# Fitting a nanobody to ribosomal protein uS5

How does a binder cover exposed hydrophobic side chains when charged ones lie right beside them? Burying the first is usually favourable, while burying the second is costly unless they find polar partners. This site on small ribosomal subunit protein uS5 from Acidithiobacillus ferrooxidans presents both to a 124-residue nanobody. All structures and binding effects here are predicted rather than measured.

Target: MARENRDTQPNDGMQEKLIHINRVSKVVKGGRQFGFAALMVVGDGDGKVGFGRGKAKEVPAGIQKATDQARRWMTSIPLMRGGTIPYPVEGRHGAARVMLRPAPEGSGVIAGGAMRAVCEAVGLRNVVAKSLGSNNPINVVRATFDAFDKLISPQAIAMKRGKSLKEIRGQGGHDE

Starting nanobody: QVQLQESGGGLVQPGGSLRLSCAASGFTFRNLPMSWVRQAPGEGREWVSDISADGSSTFYADSVKGRFTIARDNVKNTLYLLMDSLKSDDTAVYYCARPNLSEVGNPKNVKIHWGQGTQVTVSS

Modelled complex:
Amino acid sequence: MARENRDTQPNDGMQEKLIHINRVSKVVKGGRQFGFAALMVVGDGDGKVGFGRGKAKEVPAGIQKATDQARRWMTSIPLMRGGTIPYPVEGRHGAARVMLRPAPEGSGVIAGGAMRAVCEAVGLRNVVAKSLGSNNPINVVRATFDAFDKLISPQAIAMKRGKSLKEIRGQGGHDE
Amino acid sequence: QVQLQESGGGLVQPGGSLRLSCAASGFTFRNLPMSWVRQAPGEGREWVSDISADGSSTFYADSVKGRFTIARDNVKNTLYLLMDSLKSDDTAVYYCARPNLSEVGNPKNVKIHWGQGTQVTVSS
């Protein structure tokens, strides 16, 4: 019965995962208007991943808007041999803080809730992801993508750290 | 360090054309969607166009649709904006923008990386 939780995945290699849905209201002329906000993650399981939010009066429309935004803003992260990330990263958004670190082959995805869905969508197979602050789902997802951003700019981060580390054999320590 | 350097702006007559370029370094350019934004004198920033990481999808503000074309060269790490049928309302500093991935869908995104900009002036 391993298929029941994954029966909704499309056949184009993209995984579309609903992370969270909540009812929302907004003040408009004439009173309050109710609807739904959906949070979606889309990934190819091979390093490409995006997230999106969609608000609509009906759940399926909100999901479709969120899915469209996720696909529009897809990005790629480096996946290492063994289905992991190359180095530890932290991300923040609002009160949410997340830490992701590499894990050896066979470790699996050690992550809860929204972070697990993101890691699975992007194709991480061996990673530890921990929430260190607020567990609000949208802020946790945004914090996870903040951490991913630090993997996409490894040349800038690695050059600063590598230049500090390599050239620091004669210069001393350096912060980011 | 993320670096974005725009070029190709200048003074042009209404109806004229320009091609803007943006050289990118310090990040894996081909892995990210990219944007052009502009700022006219005394105004806030205005979104102009987005392009997906592989270049397969493009999006335009209504004010420029049909006149501007966004493109990218992932081998040369360069983003382009081809501007045709320029109008005086297009006068602005144009910025190449790398999105902050955490701020997708946030209209008040203040953590975008962008370059120094290139001035486009369309004489009236």

Numbering is sequential along each chain, and residues are the binder's unless marked as the target's. Initially, loop CDR1 lies against target S76 and I152, CDR2 meets target R72, and CDR3 covers target W73 and F145. This design is our first running best, and each trial modifies whichever design holds that place.

## Trial 1: N31K+G105Q

Problem: N31 makes backbone hydrogen bonds to target T75 and S76, and G105 grazes target Q69. Would the N31K+G105Q variant be expected to bind less well than the running best?

Solution: Yes, much weaker binding is predicted. K31 keeps those bonds and adds a salt bridge to target E176, while Q105 hydrogen-bonds to the backbone of target F51. Lost packing by P99 and V104 may outweigh these gains.

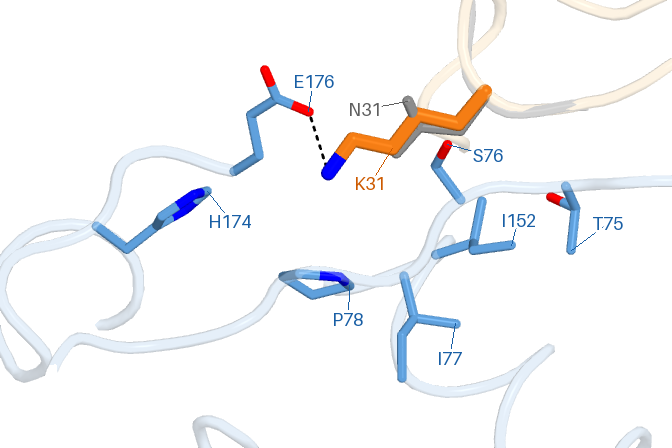
N31K near target T75, S76 and E176, with the old side chain gray, the new orange and the target blue. The close-ups each come from a single predicted structure, whose polar contacts are dashed; the text goes by what most predictions agree on, which may be fewer bonds.

## Trial 2: P33F+D50L

Problem: P33 and D50 rest against target W73, and D50 forms a salt bridge with target R72. Characterise the predicted effect of P33F+D50L.

Solution: Unfavourable: predicted binding suffers greatly. The nanobody docks differently, with F33 against target L18, M40 and I63. Removing the charge pair while adding bulk probably spoils the original fit.

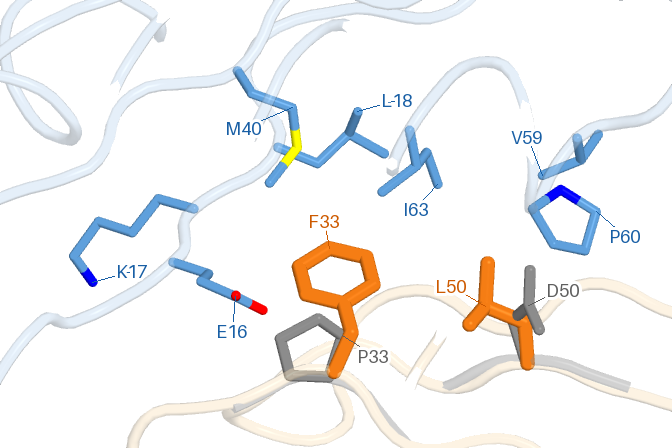
P33F+D50L near target L18, M40 and I63.

## Trial 3: F59Y+L101V

Problem: F59 leans on target R72, and L101 on target T75, F145 and D149. Does F59Y+L101V improve predicted binding?

Solution: No, it makes predicted binding worse. Y59 keeps its partner, but V101 reaches only target T75, suggesting that valine is too short here.

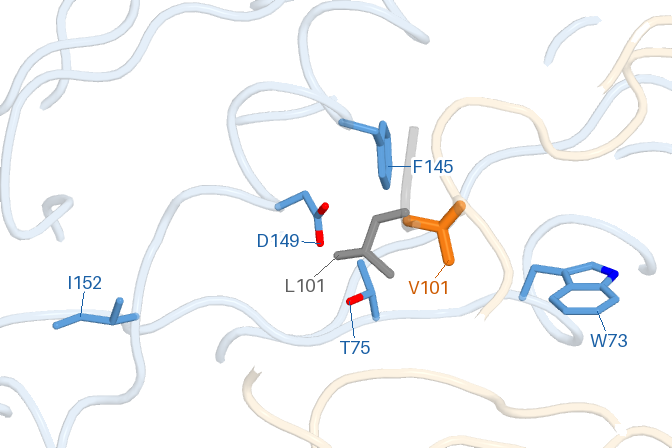
L101V near target T75, F145 and D149.

## Trial 4: E103R+G105T

Problem: E103 hydrogen-bonds to target H93, and G105 brushes target Q69. Is E103R+G105T predicted to bind more strongly?

Solution: No, it is predicted to bind more weakly. The nanobody adopts another pose, placing R103 against target L79 and M80 and near the like charge of target R125. Charge reversal may disfavour the original arrangement, though T105 could contribute.

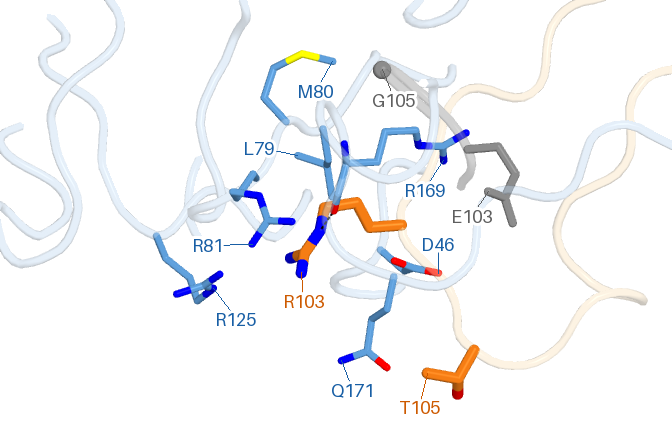
E103R+G105T near target L79, M80, R125 and Q171.

## Trial 5: E103R+V104I

Problem: E103 bonds to target H93, while V104 nestles among target F51, Q69 and W73. Would the E103R+V104I variant be expected to bind less well?

Solution: Yes, far weaker binding is predicted. I104 keeps valine's contacts, but R103 merely rests on target H93, and CDR1 loses backbone hydrogen bonds. Two setbacks now cast suspicion on E103R without isolating it.

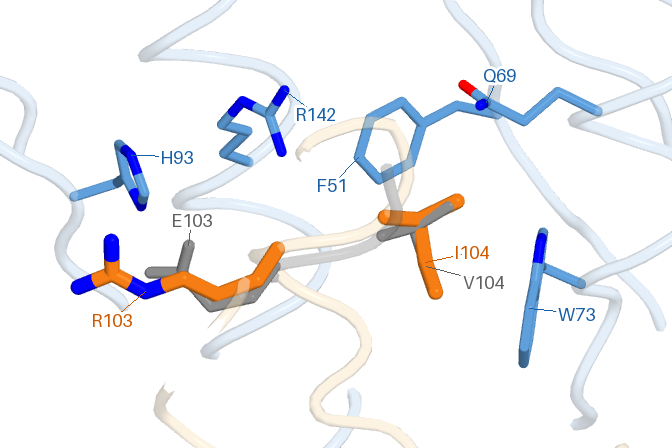
E103R+V104I near target F51, W73, H93 and R142.

## Trial 6: S52N+V104I+K108G

Problem: S52 and K108 have no steady partners, whereas V104 touches target F51, Q69 and W73. Characterise the predicted effect of S52N+V104I+K108G.

Solution: Neutral: predicted binding is essentially unaltered, so the running best stays. I104 still covers target F51 and W73, which may explain the tolerance. E103 loses its hydrogen bond to target H93, so that bond seems dispensable.

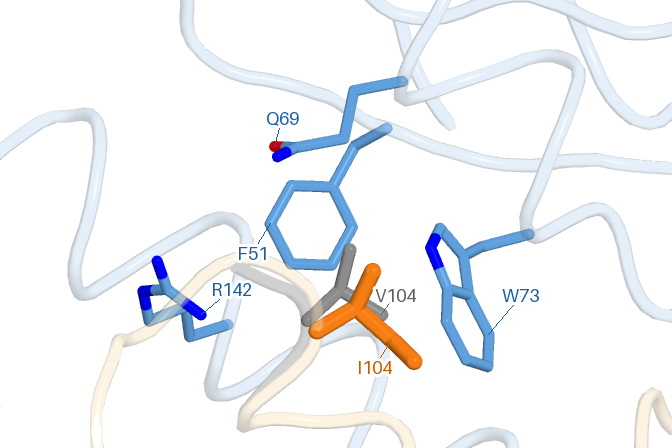
V104I near target F51, Q69 and W73.

## Trial 7: T28I+N100G+V104I

Problem: T28 shares a backbone hydrogen bond with target I152, N100 skims target D149, and V104 touches target F51, Q69 and W73. Does T28I+N100G+V104I improve predicted binding?

Solution: No, predicted binding worsens. I28 gains packing against target I152, S153 and I157, but I104 slips off target F51 and Q69, and D50 loses its salt bridge. Glycine may loosen CDR3, although the effects cannot be separated.

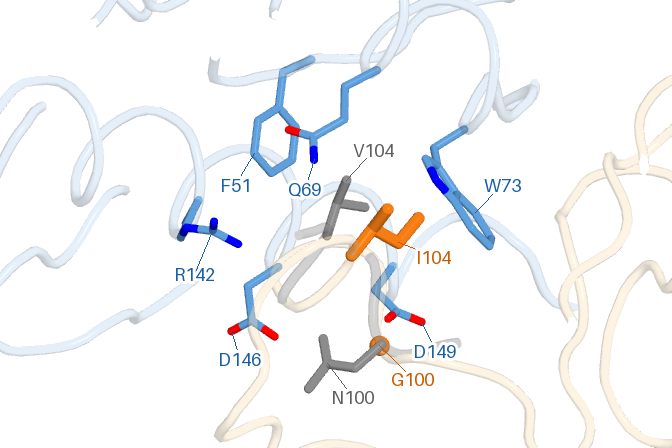
N100G+V104I near target F51, W73 and D149.

## Trial 8: L32H+G105Q

Problem: L32 lies against target I152, and G105 just reaches target Q69. Is L32H+G105Q predicted to bind more strongly?

Solution: No, it is predicted to bind far more weakly. No reliable pose emerges, so contacts cannot explain why. Polar histidine may suit its hydrophobic neighbour poorly, but G105Q also features in an earlier setback.

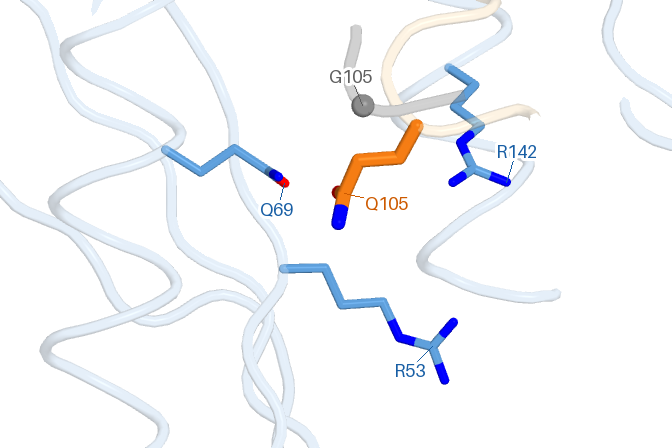
G105Q near target R53, Q69 and R142.

## Trial 9: T28W+L101Y

Problem: T28 bonds to the backbone of target I152, and L101 fits among target T75, F145 and D149. Would the T28W+L101Y variant be expected to bind less well?

Solution: Yes, much weaker binding is predicted, and the nanobody's placement becomes uncertain. One or both aromatic rings may be too bulky.

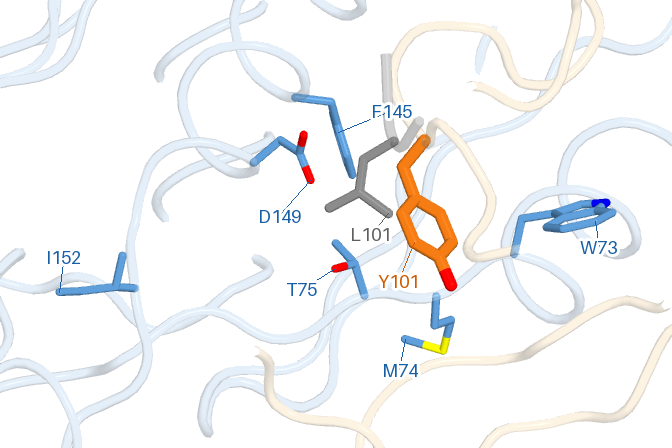
L101Y near target T75, F145 and D149.

## Trial 10: T28L+N100S

Problem: T28 holds target I152 through its backbone, and N100 grazes target D149. Characterise the predicted effect of T28L+N100S.

Solution: Favourable: predicted binding improves slightly, and both substitutions enter the running best. L28 settles against target I152, S153 and I157, S100 remains marginal, and L101 gains contact with target F148 and I152. Extra hydrophobic burial is a plausible reason, though similar gains do not rescue trial 7.

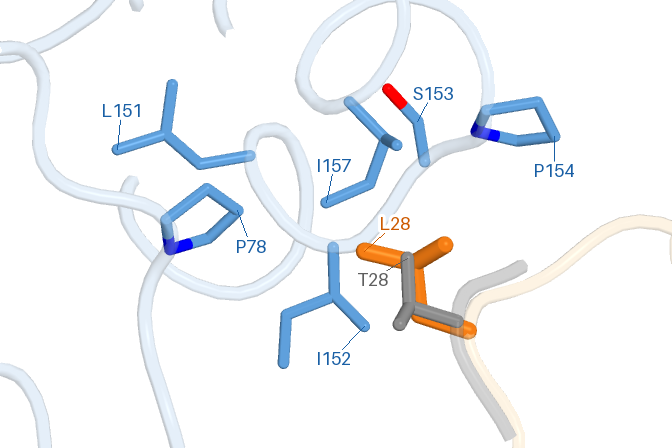
T28L near target I152, S153 and I157.

## Trial 11: L28T+S100D+V104G

Problem: L28 covers target I152 and I157, S100 brushes target D149, and V104 touches target F51 and W73. Does L28T+S100D+V104G improve predicted binding?

Solution: No, it makes predicted binding far worse, with no dependable pose. Likely causes are the removal of two hydrophobic side chains and repulsion between D100 and target D149.

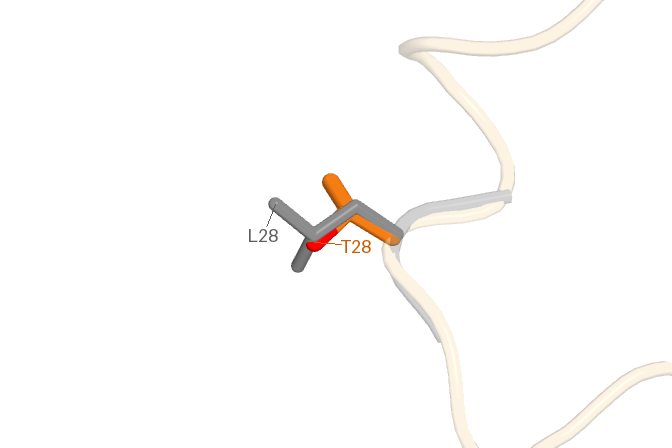
Close-up of L28T on the binder.

## Trial 12: G26W+S100R

Problem: G26 and S100 lightly touch target P154 and D149, respectively. Is G26W+S100R predicted to bind more strongly?

Solution: No, it is predicted to bind much more weakly. W26 finds no steady partner, and R100 only skims target D146 and D149 despite their opposite charge. The pose shifts and CDR1 loses contacts, perhaps to accommodate the added bulk.

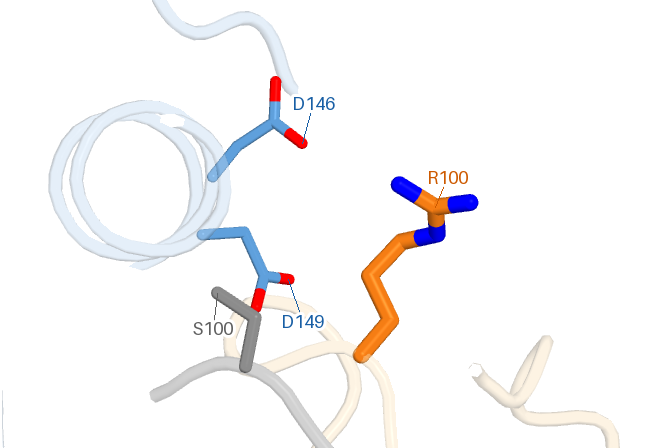
S100R near target D146 and D149.

## Trial 13: N31Y+L32T+S102W

Problem: N31 hydrogen-bonds to target S76, L32 touches target I152, and S102 sits against target R142 and D146. Would the N31Y+L32T+S102W variant be expected to bind less well?

Solution: Yes, far weaker binding is predicted. Lacking a trustworthy pose, we can only suspect that large rings crowd polar contacts while threonine supplies less hydrophobic surface.

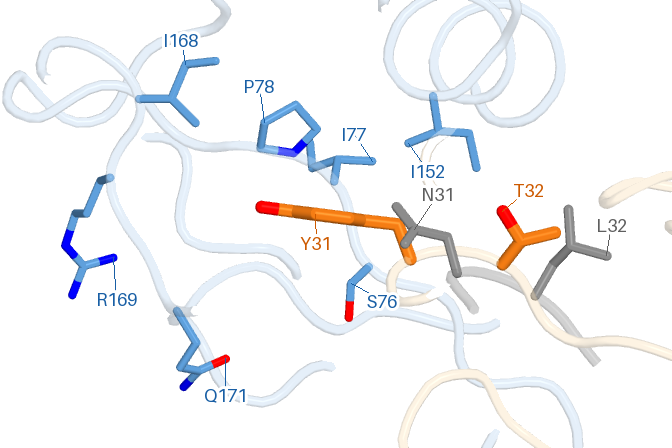
N31Y+L32T near target S76, P78 and I152.

## Trial 14: L28I+P99I+S102A

Problem: L28 rests on target I152 and I157, P99 on target W73, and S102 on target R142 and D146. Characterise the predicted effect of L28I+P99I+S102A.

Solution: Unfavourable: predicted binding suffers severely, and the complex is too uncertain to interpret. CDR3 may depend on proline's rigidity or serine's hydroxyl.

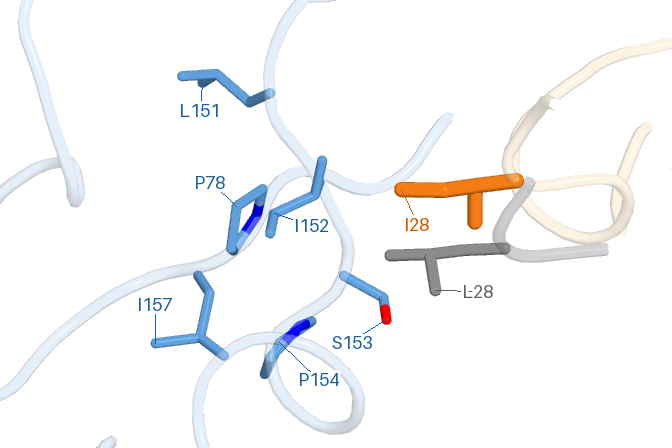
L28I near target I152, S153 and I157.

## Trial 15: R30S+N106D

Problem: Neither R30 nor N106 touches the target consistently. Does R30S+N106D improve predicted binding?

Solution: Yes, predicted binding improves, and both substitutions are carried forward. Contacts explain little, since S30 has no steady partner and D106 only grazes target H93 and R142. Both substitutions make the binder more negative, which may suit this site's arginines.

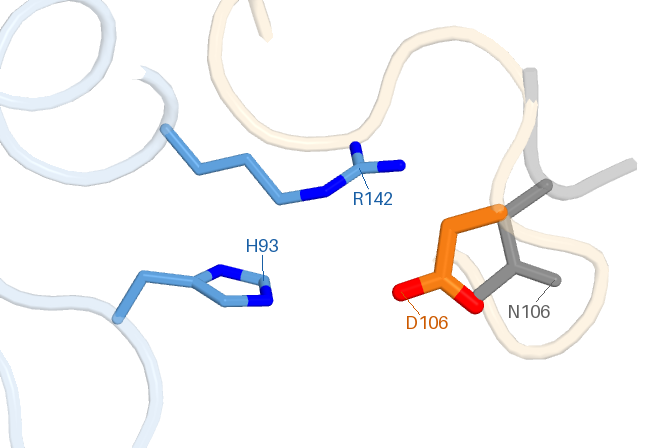
N106D near target H93 and R142.

## Trial 16: G105I+V110R+K111Y

Problem: G105 skims target Q69 and R142, and V110 has no steady partner. K111 bonds to the backbone of target R92 and forms a salt bridge with target D146. Is G105I+V110R+K111Y predicted to bind more strongly?

Solution: Yes, stronger binding is predicted, and all three join the running best. I105 nestles among target F51, G52, R53, Q69, I138 and R142. R110 lies against target W73, which Y111 brushes, and E103 pairs with target R142. Filling the space left by glycine plausibly helps offset the lost lysine bonds, though no substitution is tested alone.

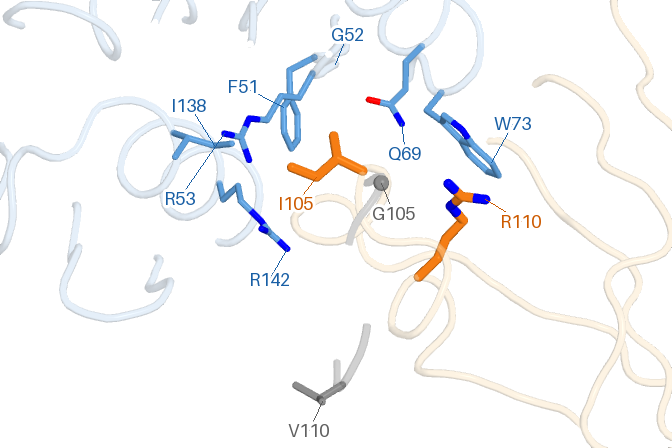
G105I+V110R near target F51, W73, I138 and R142.

## Trial 17: G26L+V104Y

Problem: G26 grazes target S153, P154 and I157, while V104 covers target F51 and W73. Would the G26L+V104Y variant be expected to bind less well?

Solution: No, comparable binding is predicted, and the running best stays. L26 meets target Q155, and Y104 keeps both aromatic partners while hydrogen-bonding to the backbone of target F51. L101 and I105 lose some packing, perhaps cancelling the gains.

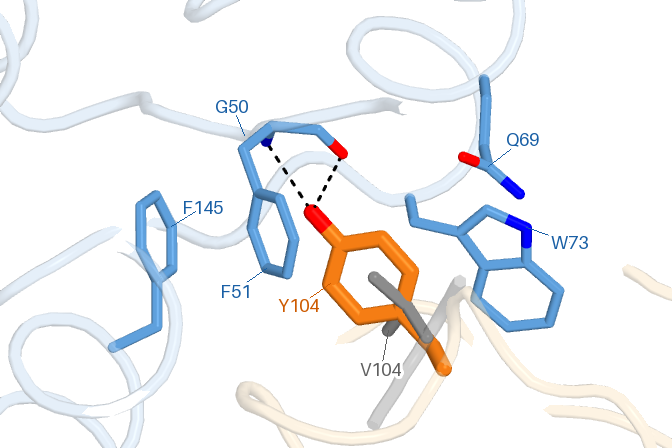
V104Y near target F51, W73 and F145.

## What this target wants

The overall best design carries T28L+R30S+N100S+G105I+N106D+V110R+K111Y. It is predicted to bind far better than the start, and its interface is modelled with confidence.

Final nanobody: QVQLQESGGGLVQPGGSLRLSCAASGFLFSNLPMSWVRQAPGEGREWVSDISADGSSTFYADSVKGRFTIARDNVKNTLYLLMDSLKSDDTAVYYCARPSLSEVIDPKNRYIHWGQGTQVTVSS

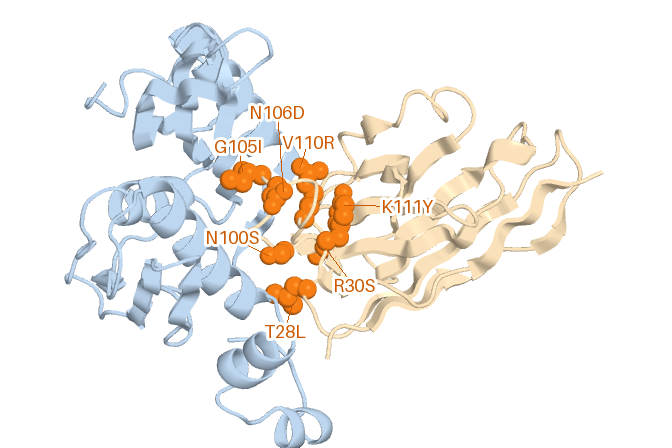
The final complex, with the target pale blue, the binder pale orange and the substituted side chains as orange spheres.

The predictions favour medium-sized hydrophobic side chains on the target's nonpolar patches: L28 and L32 on target I152, L101 on target F145 and F148, and V104 and I105 around target F51. Position 104 also appears to tolerate isoleucine or tyrosine. P33, P99 and R110 help cover target W73.

Around this packing, they favour matched charges: D50 with target R72, R98 with target D149, and E103 with target R142. Small polar N31 and S102 supply backbone hydrogen bonds to target S76 and R142.

The predictions argue against shortening L101, removing the side chain at 104, making position 32 polar, replacing P99, sacrificing the acids at 50 and 103, or placing large rings at 28, 31, 33, 101 and 102. Because every trial combines substitutions, each of these preferences remains an inference.